Side-chain swaps in a minibinder against a viral methyltransferase

Our target is a methyltransferase from a viral metagenome, possibly just one domain of it: MQFTIKCVKDFLAREGFVYTVRGYKMRDDEIFIRGLGKHQRIFVKEIQTKQDLDEFVTCSGFNNTENWWQTILRFCGNNQKWLYLVEKRG

We start from this 94-residue minibinder: GLLSEIVDEAIDELAEEHPELFEENRLLLKAYALFHVAEAYEDYDLASYASSIASNVKDILYDVVGGNPEAAMEEIEEELEEDPEFAALYAEAQ

Predicted starting complex, target first:
């Protein structure tokens, strides 16, 4: 799991955590993010609709739910969407 | 070296399931994996951590194989154009 989208990576670097969505299921694990160090990846919930994002969007790096949703559609397509919390460790 | 060999073995496993993507993009995806994993293991004994490295490489490449590969490759190519360290790793992989 890596972060290529600038607004998301900037949020993670600044706040030490971020909510992120992927189109694949991953176990909870320690991950390394280049330039930011060690983090913990934690599964939060499945995302079914755009409205499921509303409670997390302020901690996603995106300005609004619509921009976040359009990015999710671009990278995830029709896959099941999995929400993760990524938190800095150490 | 050994890190490159570990990355190649992890890629070989993914390439069995995604032969066209890796046939067309192997060198770029290898450089991408190296770029994102090398800092994490800079001070480690690579032989002792080979399984952990391989797992992290697969996790990095799941952003490509487990989603929309066209979108993921576009972002990787933009990063290649913008980051001289990534570009140097890609050039070395040639």
């Amino acid at each position: 799991m890596q972060f290529t989208i600038k607004c998301v990576k900037d949020f993670l670097a600044r706040e030490g955590f971020v909510y992120t969505v992927r189109g694949y299921k991953m176990r909870d694990d320690e991950i390394f993010i280049r330039g930011l160090g060690k983090h913990q990846r934690i599964f939060v919930k499945e995302i079914q609709t755009k409205q499921d994002l509303d409670e997390f969007v302020t901690c996603s790096g995106f300005n609004n739910t619509e921009n976040w949703w359009q990015t999710i559609l671009r990278f995830c397509g029709n896959n099941q969407k999995w929400l993760y919390l990524v938190e800095k460790r150490g | 070296g050994l890190l490159s060999e570990i990355v190649d073995e992890a890629i070989d496993e993914l390439a069995e399931e995604h032969p066209e993507l890796f046939e067309e993009n192997r060198l770029l995806l290898k450089a991408y994996a190296l770029f994102h994993v090398a800092e994490a293991y800079e001070d480690y004994d690579l032989a002792s951590y080979a399984s952990s490295i391989a797992s992290n490489v697969k996790d990095i490449l799941y952003d490509v194989v487990g989603g929309n590969p066209e979108a993921a490759m576009e972002e990787i190519e933009e990063e290649l154009e913008e980051d001289p360290e990534f570009a140097a790793l890609y050039a070395e992989a040639q």

The site takes in the target's first few residues, strands carrying R22, F32 and R41, neighbouring loops, and a helix carrying R74 and F75. The binder's second helix lies against target Q2, F32 and R34. Its third helix meets target M1, Y24 and several arginines, while the following loop and fourth helix cover target R74 and F75.

All the structures here are computed, and every effect on binding is judged from those models rather than measured. We compare each candidate with the working design, meaning the best one so far, and every swap is in the binder.

1. We begin with Y32W, in the second helix, and binding is expected to increase relative to the starting design. The tyrosine only grazes target Q2 and T4, whereas tryptophan rests against Q2. Elsewhere, binder D63 gains contact with target M1, and binder S55 loses its hydrogen bond to target R27. The larger ring probably covers this end of the target chain better. We carry W32 forward.

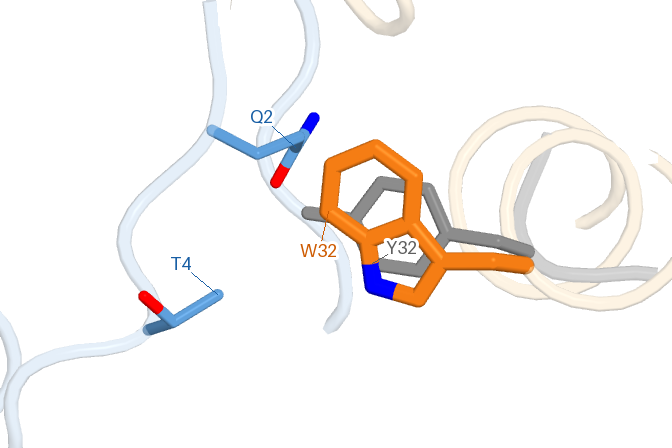
Y32W beside target Q2 and T4, with the old side chain in gray, the new one in orange and target residues in blue. Each close-up shows one of several predicted models, with close polar atoms joined by dashes; the text follows the consensus of the predictions, so the two can differ.

2. Should we make F35Y, one turn along, recognition of the target is predicted to continue essentially unaltered. Either ring lies against target R34, and the binder's backbone makes the same hydrogen bond to that arginine. The added hydroxyl finds no partner on the target, so we keep phenylalanine.

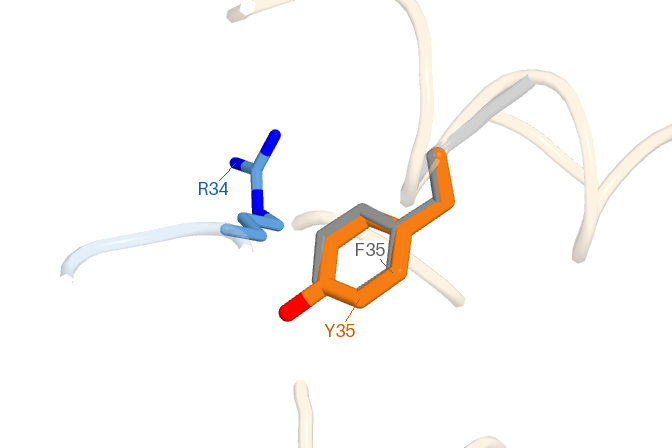
F35Y with target R34.

3. The A40E variant, also in the second helix, is modelled as no different from the working design in binding. Alanine and glutamate both touch target F32, and the new charge forms no salt bridge. Binder Y62 also loses contact with target M26. Alanine stays for this round.

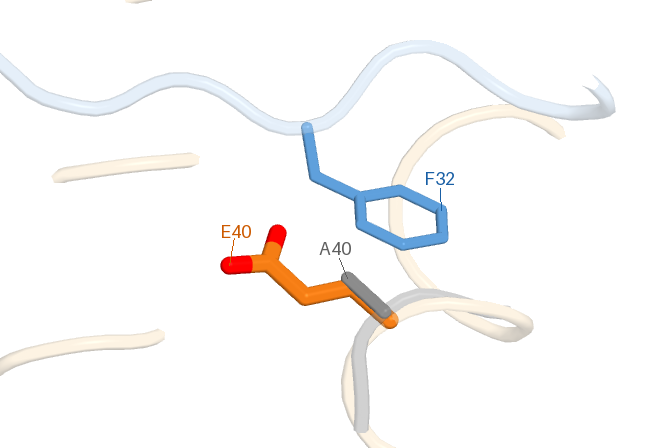
A40E with target F32.

4. The S52E variant, in the third helix, is expected to bind on par with the working design. Neither serine nor glutamate holds a steady contact with the target, which likely explains the indifference. We leave the swap behind.

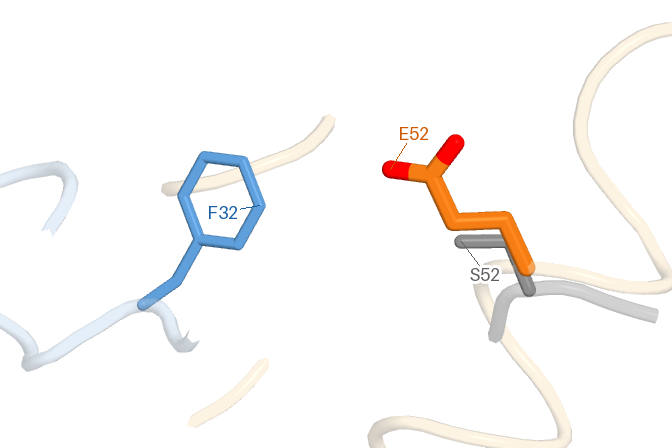
S52E with target F32.

5. With E75I we modify the fourth helix, and predicted affinity holds steady. The glutamate forms a salt bridge with target R74 and leans on target F75. Isoleucine gives up the bridge, keeps F75 and adds contact with target T4. This looks like an even trade of charge pairing for packing, and the working design is unchanged.

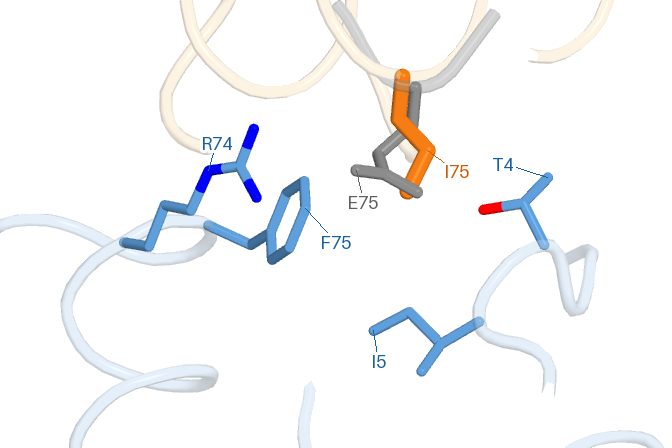
E75I with target T4, I5, R74 and F75.

6. Once A40E and E75Q are combined, binding is expected to increase. Binder E40 touches target F32, as alanine does. At position 75, glutamine loses the salt bridge to target R74, but lies against target T4 and F75 and hydrogen-bonds to the backbone of T4. An amide can donate a hydrogen bond, which neither a charged glutamate nor isoleucine can do. Since A40E alone makes no clear difference, glutamine is the tempting explanation, but we have not seen it alone and the two may cooperate. Both join W32 in the working design.

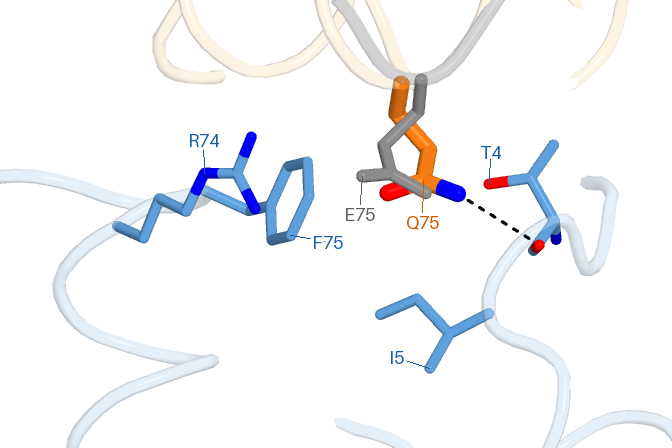
E75Q with target T4, I5, R74 and F75.

7. Should we pair the reversal W32Y with A72M in the fourth helix, recognition is predicted to deteriorate. Tryptophan now lies against both target Q2 and T4, and tyrosine keeps only T4. Methionine turns the alanine's glancing contact with target F75 into proper packing. Binder D63 loses target M1 and binder S55 regains target R27, undoing the shifts in the first candidate. That fits a preference for tryptophan, although methionine may share the cost. We take neither swap.

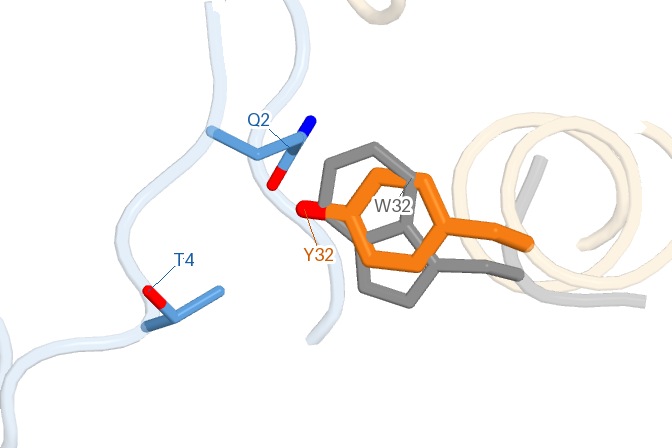
W32Y with target Q2 and T4.

8. The variant with A38I and I60V, in the second and third helices, is computed to bind about as well as the working design. Isoleucine at 38 just brushes target R34, where alanine has no lasting contact. Shortening residue 60 reduces its packing on target Q2 to light touches on M1 and Q2. Binder Q75 also loses its hydrogen bond to target T4, so that bond alone may not decide much. The swaps could be individually neutral or could cancel, and neither is kept.

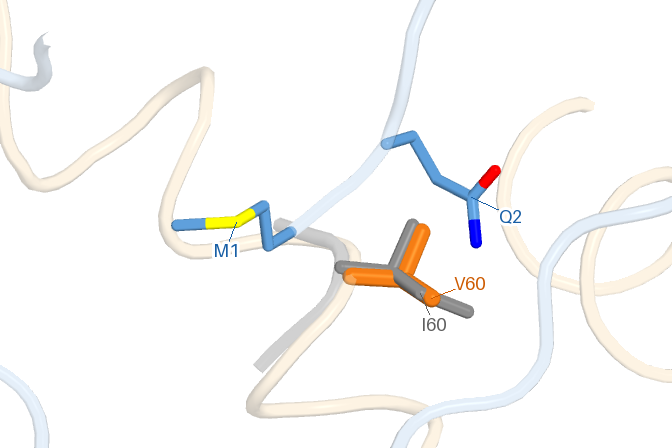
I60V with target M1 and Q2.

9. The N56Q variant, in the third helix, is predicted to match the working design in binding. Asparagine has no stable partner on the target, while glutamine, one carbon longer, reaches the backbone of target E30 and hydrogen-bonds to it. Such a bond may do little more than replace one with water. We stay with asparagine.

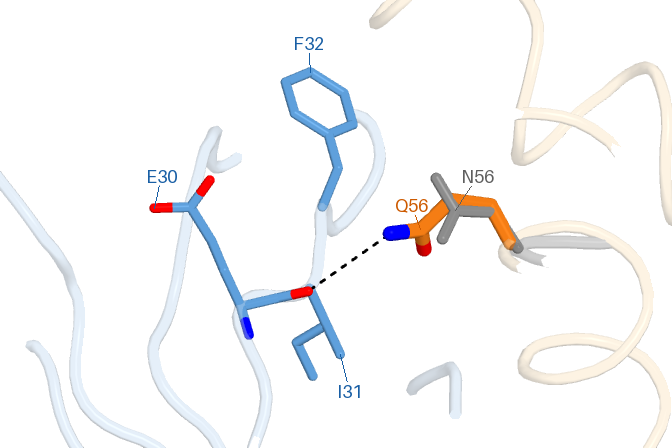
N56Q with target E30, I31 and F32.

10. With G67W we alter the loop after the third helix, and predicted affinity falls steeply. Glycine scarcely meets target F75 and N79. Tryptophan presses against target R22 and F75, while binder Q75 loses its hydrogen bond to target T4. Why would added packing cost so much? Glycine allows backbone angles that other residues find difficult, so a bulky ring may strain this turn or shift the neighbouring helix. Glycine stays.

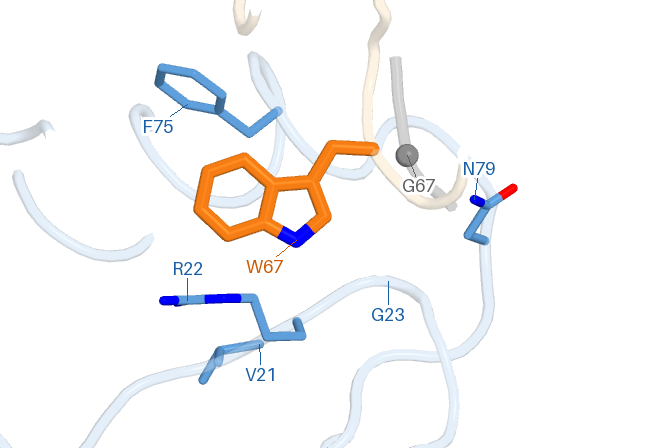
G67W with target V21, R22, G23, F75 and N79.

11. Once A71K is introduced in the fourth helix, binding is expected to decrease sharply. Both alanine and lysine sit against target R74 and F75, but with lysine the salt bridge from binder E74 to target R74 disappears. A long, positive side chain beside that arginine plausibly crowds and repels it. We retain alanine.

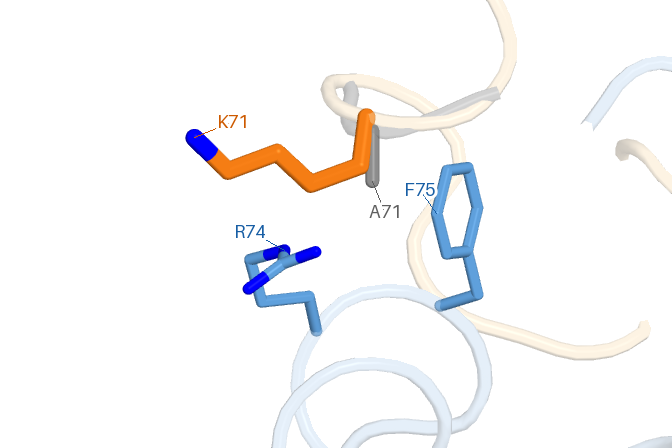
A71K with target R74 and F75.

12. Should we make E79L, further along that helix, recognition is predicted to deteriorate badly. The glutamate only skims target T4, and leucine has no steady contact at all. The larger changes are remote. Binder E39 leaves target F32 and the backbone of target G35 for a salt bridge with target R34. Binder D59 loses its backbone hydrogen bond with target M1, and binder S55 gains bonds to target R27 and D29. The binder seems to settle differently, though the local contacts do not tell us why. We keep E79.

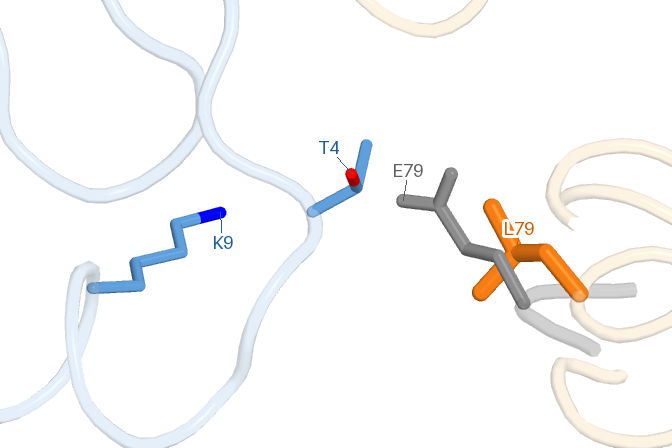
E79L with target T4 and K9.

13. The variant with A71S and Q75E is modelled as a weaker binder than the working design. Serine keeps the alanine's contacts with target R74 and F75 and adds a hydrogen bond to the R74 backbone. Glutamate recovers its salt bridge with R74 but loses the bond to the backbone of target T4, and binder E39 gains a bridge to target R34. These extra polar pairings evidently do not guarantee a better fit. We cannot divide the cost between the swaps, and both are dropped.

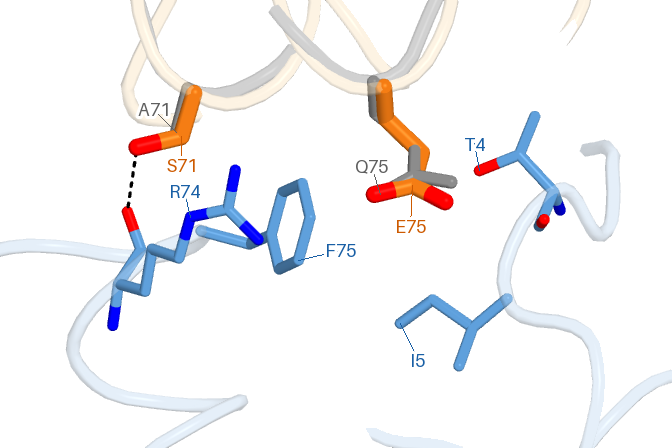
Q75E and A71S with target T4, I5, R74 and F75.

14. The variant with H36Y and E74D, in the second and fourth helices, is predicted to show weaker binding than the working design. Histidine both touches and hydrogen-bonds to target Q2, whereas tyrosine lies against Q2 and target R34 without that bond. Aspartate, shorter than glutamate, hardly reaches target R74, and the salt bridge is gone. Either loss could account for the decline, so H36 and E74 both remain.

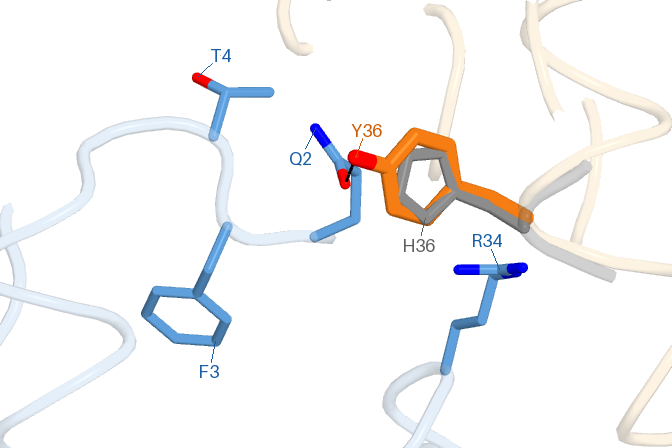
H36Y with target Q2, F3, T4 and R34.

15. With F35E and H36L we change two neighbours in the second helix, and predicted affinity drops a long way. Glutamate still touches target R34, but exchanges the backbone hydrogen bond for a salt bridge. Leucine contacts target Q2 and R34 and cannot supply the histidine's hydrogen bond. As in candidate 12, binder E39 lets go of target F32 and G35, and binder D59 loses its backbone bond with target M1. D59 also comes close to the like-charged target D29. New contacts from binder Y41 to target F32 and binder S55 to target R27 do not compensate. The original pair may help seat this helix, and we keep it.

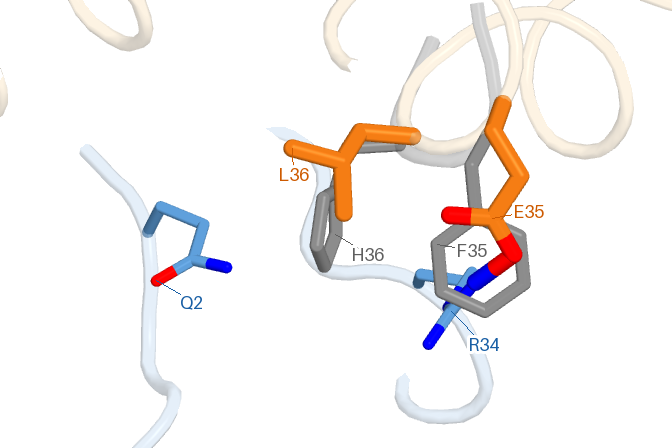
H36L and F35E with target Q2 and R34.

16. Once A71M and E79N are made together, binding is expected to decrease greatly. Methionine occupies the alanine's place against target R74 and F75. Asparagine replaces a faint touch on target T4 with hydrogen bonds to its backbone and to target K9, and binder E39 gains target R34. However, three contacts vanish: binder E74 with target R74, binder D63 with target M1, and the hydrogen bond from binder Q75 to target T4. Both long residues tried at 71 coincide with loss of the R74 bridge, suggesting crowding, but position 79 is also sensitive. Neither swap goes forward.

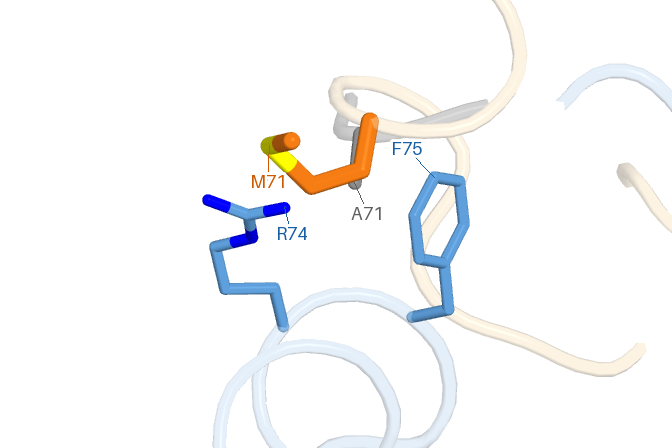
A71M with target R74 and F75.

17. Should we make G66L, at the end of the third helix, recognition is predicted to deteriorate severely. The glycine's backbone hydrogen-bonds to target N79. With leucine, the model cannot place the binder reliably, so we have no new contacts to read. Perhaps the side chain has no room, or the helix needs glycine to make its turn. G66 stays.

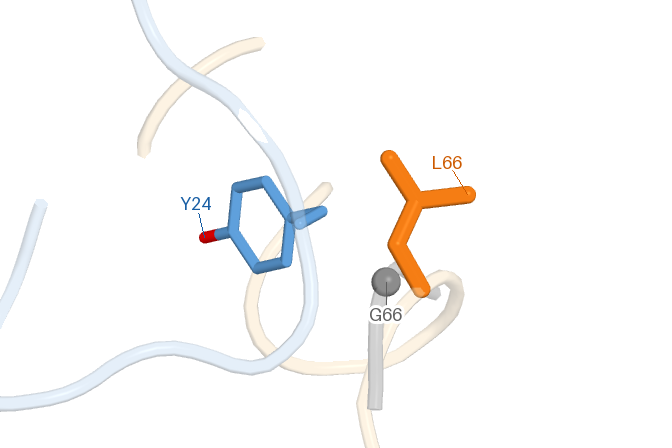
G66L with target Y24.

18. The variant with E40D and N68G is computed to be a far weaker binder. In the working design, E40 rests on target F32, while loop residue N68 packs against target F75 and hydrogen-bonds to the backbones of R74 and F75. The variant has no trustworthy bound arrangement. Removing the asparagine side chain could loosen a well-connected loop, but we cannot exclude a cost from shortening residue 40. We adopt neither.

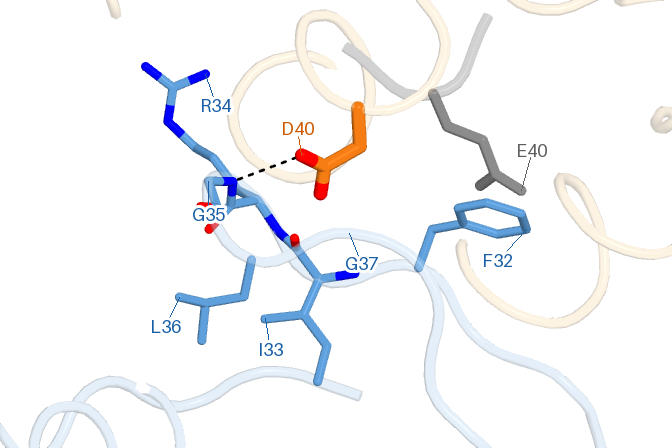
E40D with target F32, I33, R34, G35, L36 and G37.

Our best design is therefore candidate 6, carrying Y32W, A40E and E75Q. It is predicted to bind far better than the start, with a confidently modelled interface: GLLSEIVDEAIDELAEEHPELFEENRLLLKAWALFHVAEEYEDYDLASYASSIASNVKDILYDVVGGNPEAAMEQIEEELEEDPEFAALYAEAQ

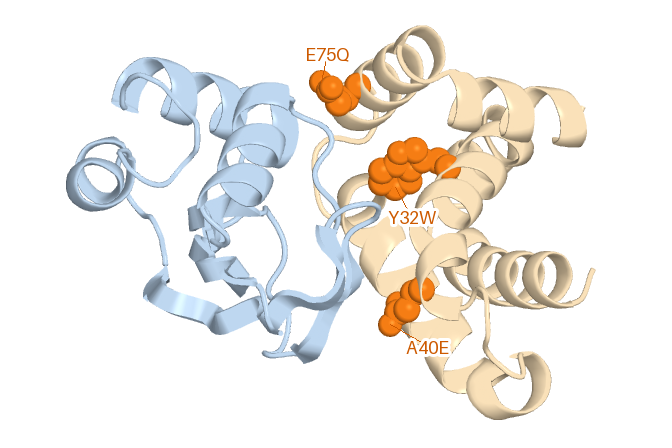
The whole final complex, with the target in pale blue, the binder in pale orange and the side chains that differ from the start as orange spheres.

So what does this target want? On the binder's second helix, the predictions favor a broad tryptophan at 32 over target Q2 and T4, an aromatic ring at 35 against target R34, and histidine at 36 to hydrogen-bond with Q2. They favor glutamine at 75, spanning target T4 and F75, together with glutamate at 40 against target F32.

Around target R74 and F75, they favor keeping glycines at 66 and 67, a small alanine at 71 and a glutamate at 74 long enough to reach the arginine. N68 and E79 are also worth preserving, though the evidence for N68 comes from a double swap and the role of E79 is unexplained. Binder D59, D63 and E85 pair with target R41, R22 and R34 respectively, binder E39 holds target F32 and G35, and binder Y62 covers target Y24 and M26. These contribute to the modelled interface, but none is tested by a swap.

The predictions give little reason to adjust binder positions 52 or 56. They argue against bulk in the glycine turn, long side chains at 71, and gaining a new hydrogen bond or salt bridge at the price of the contacts that already seat the binder.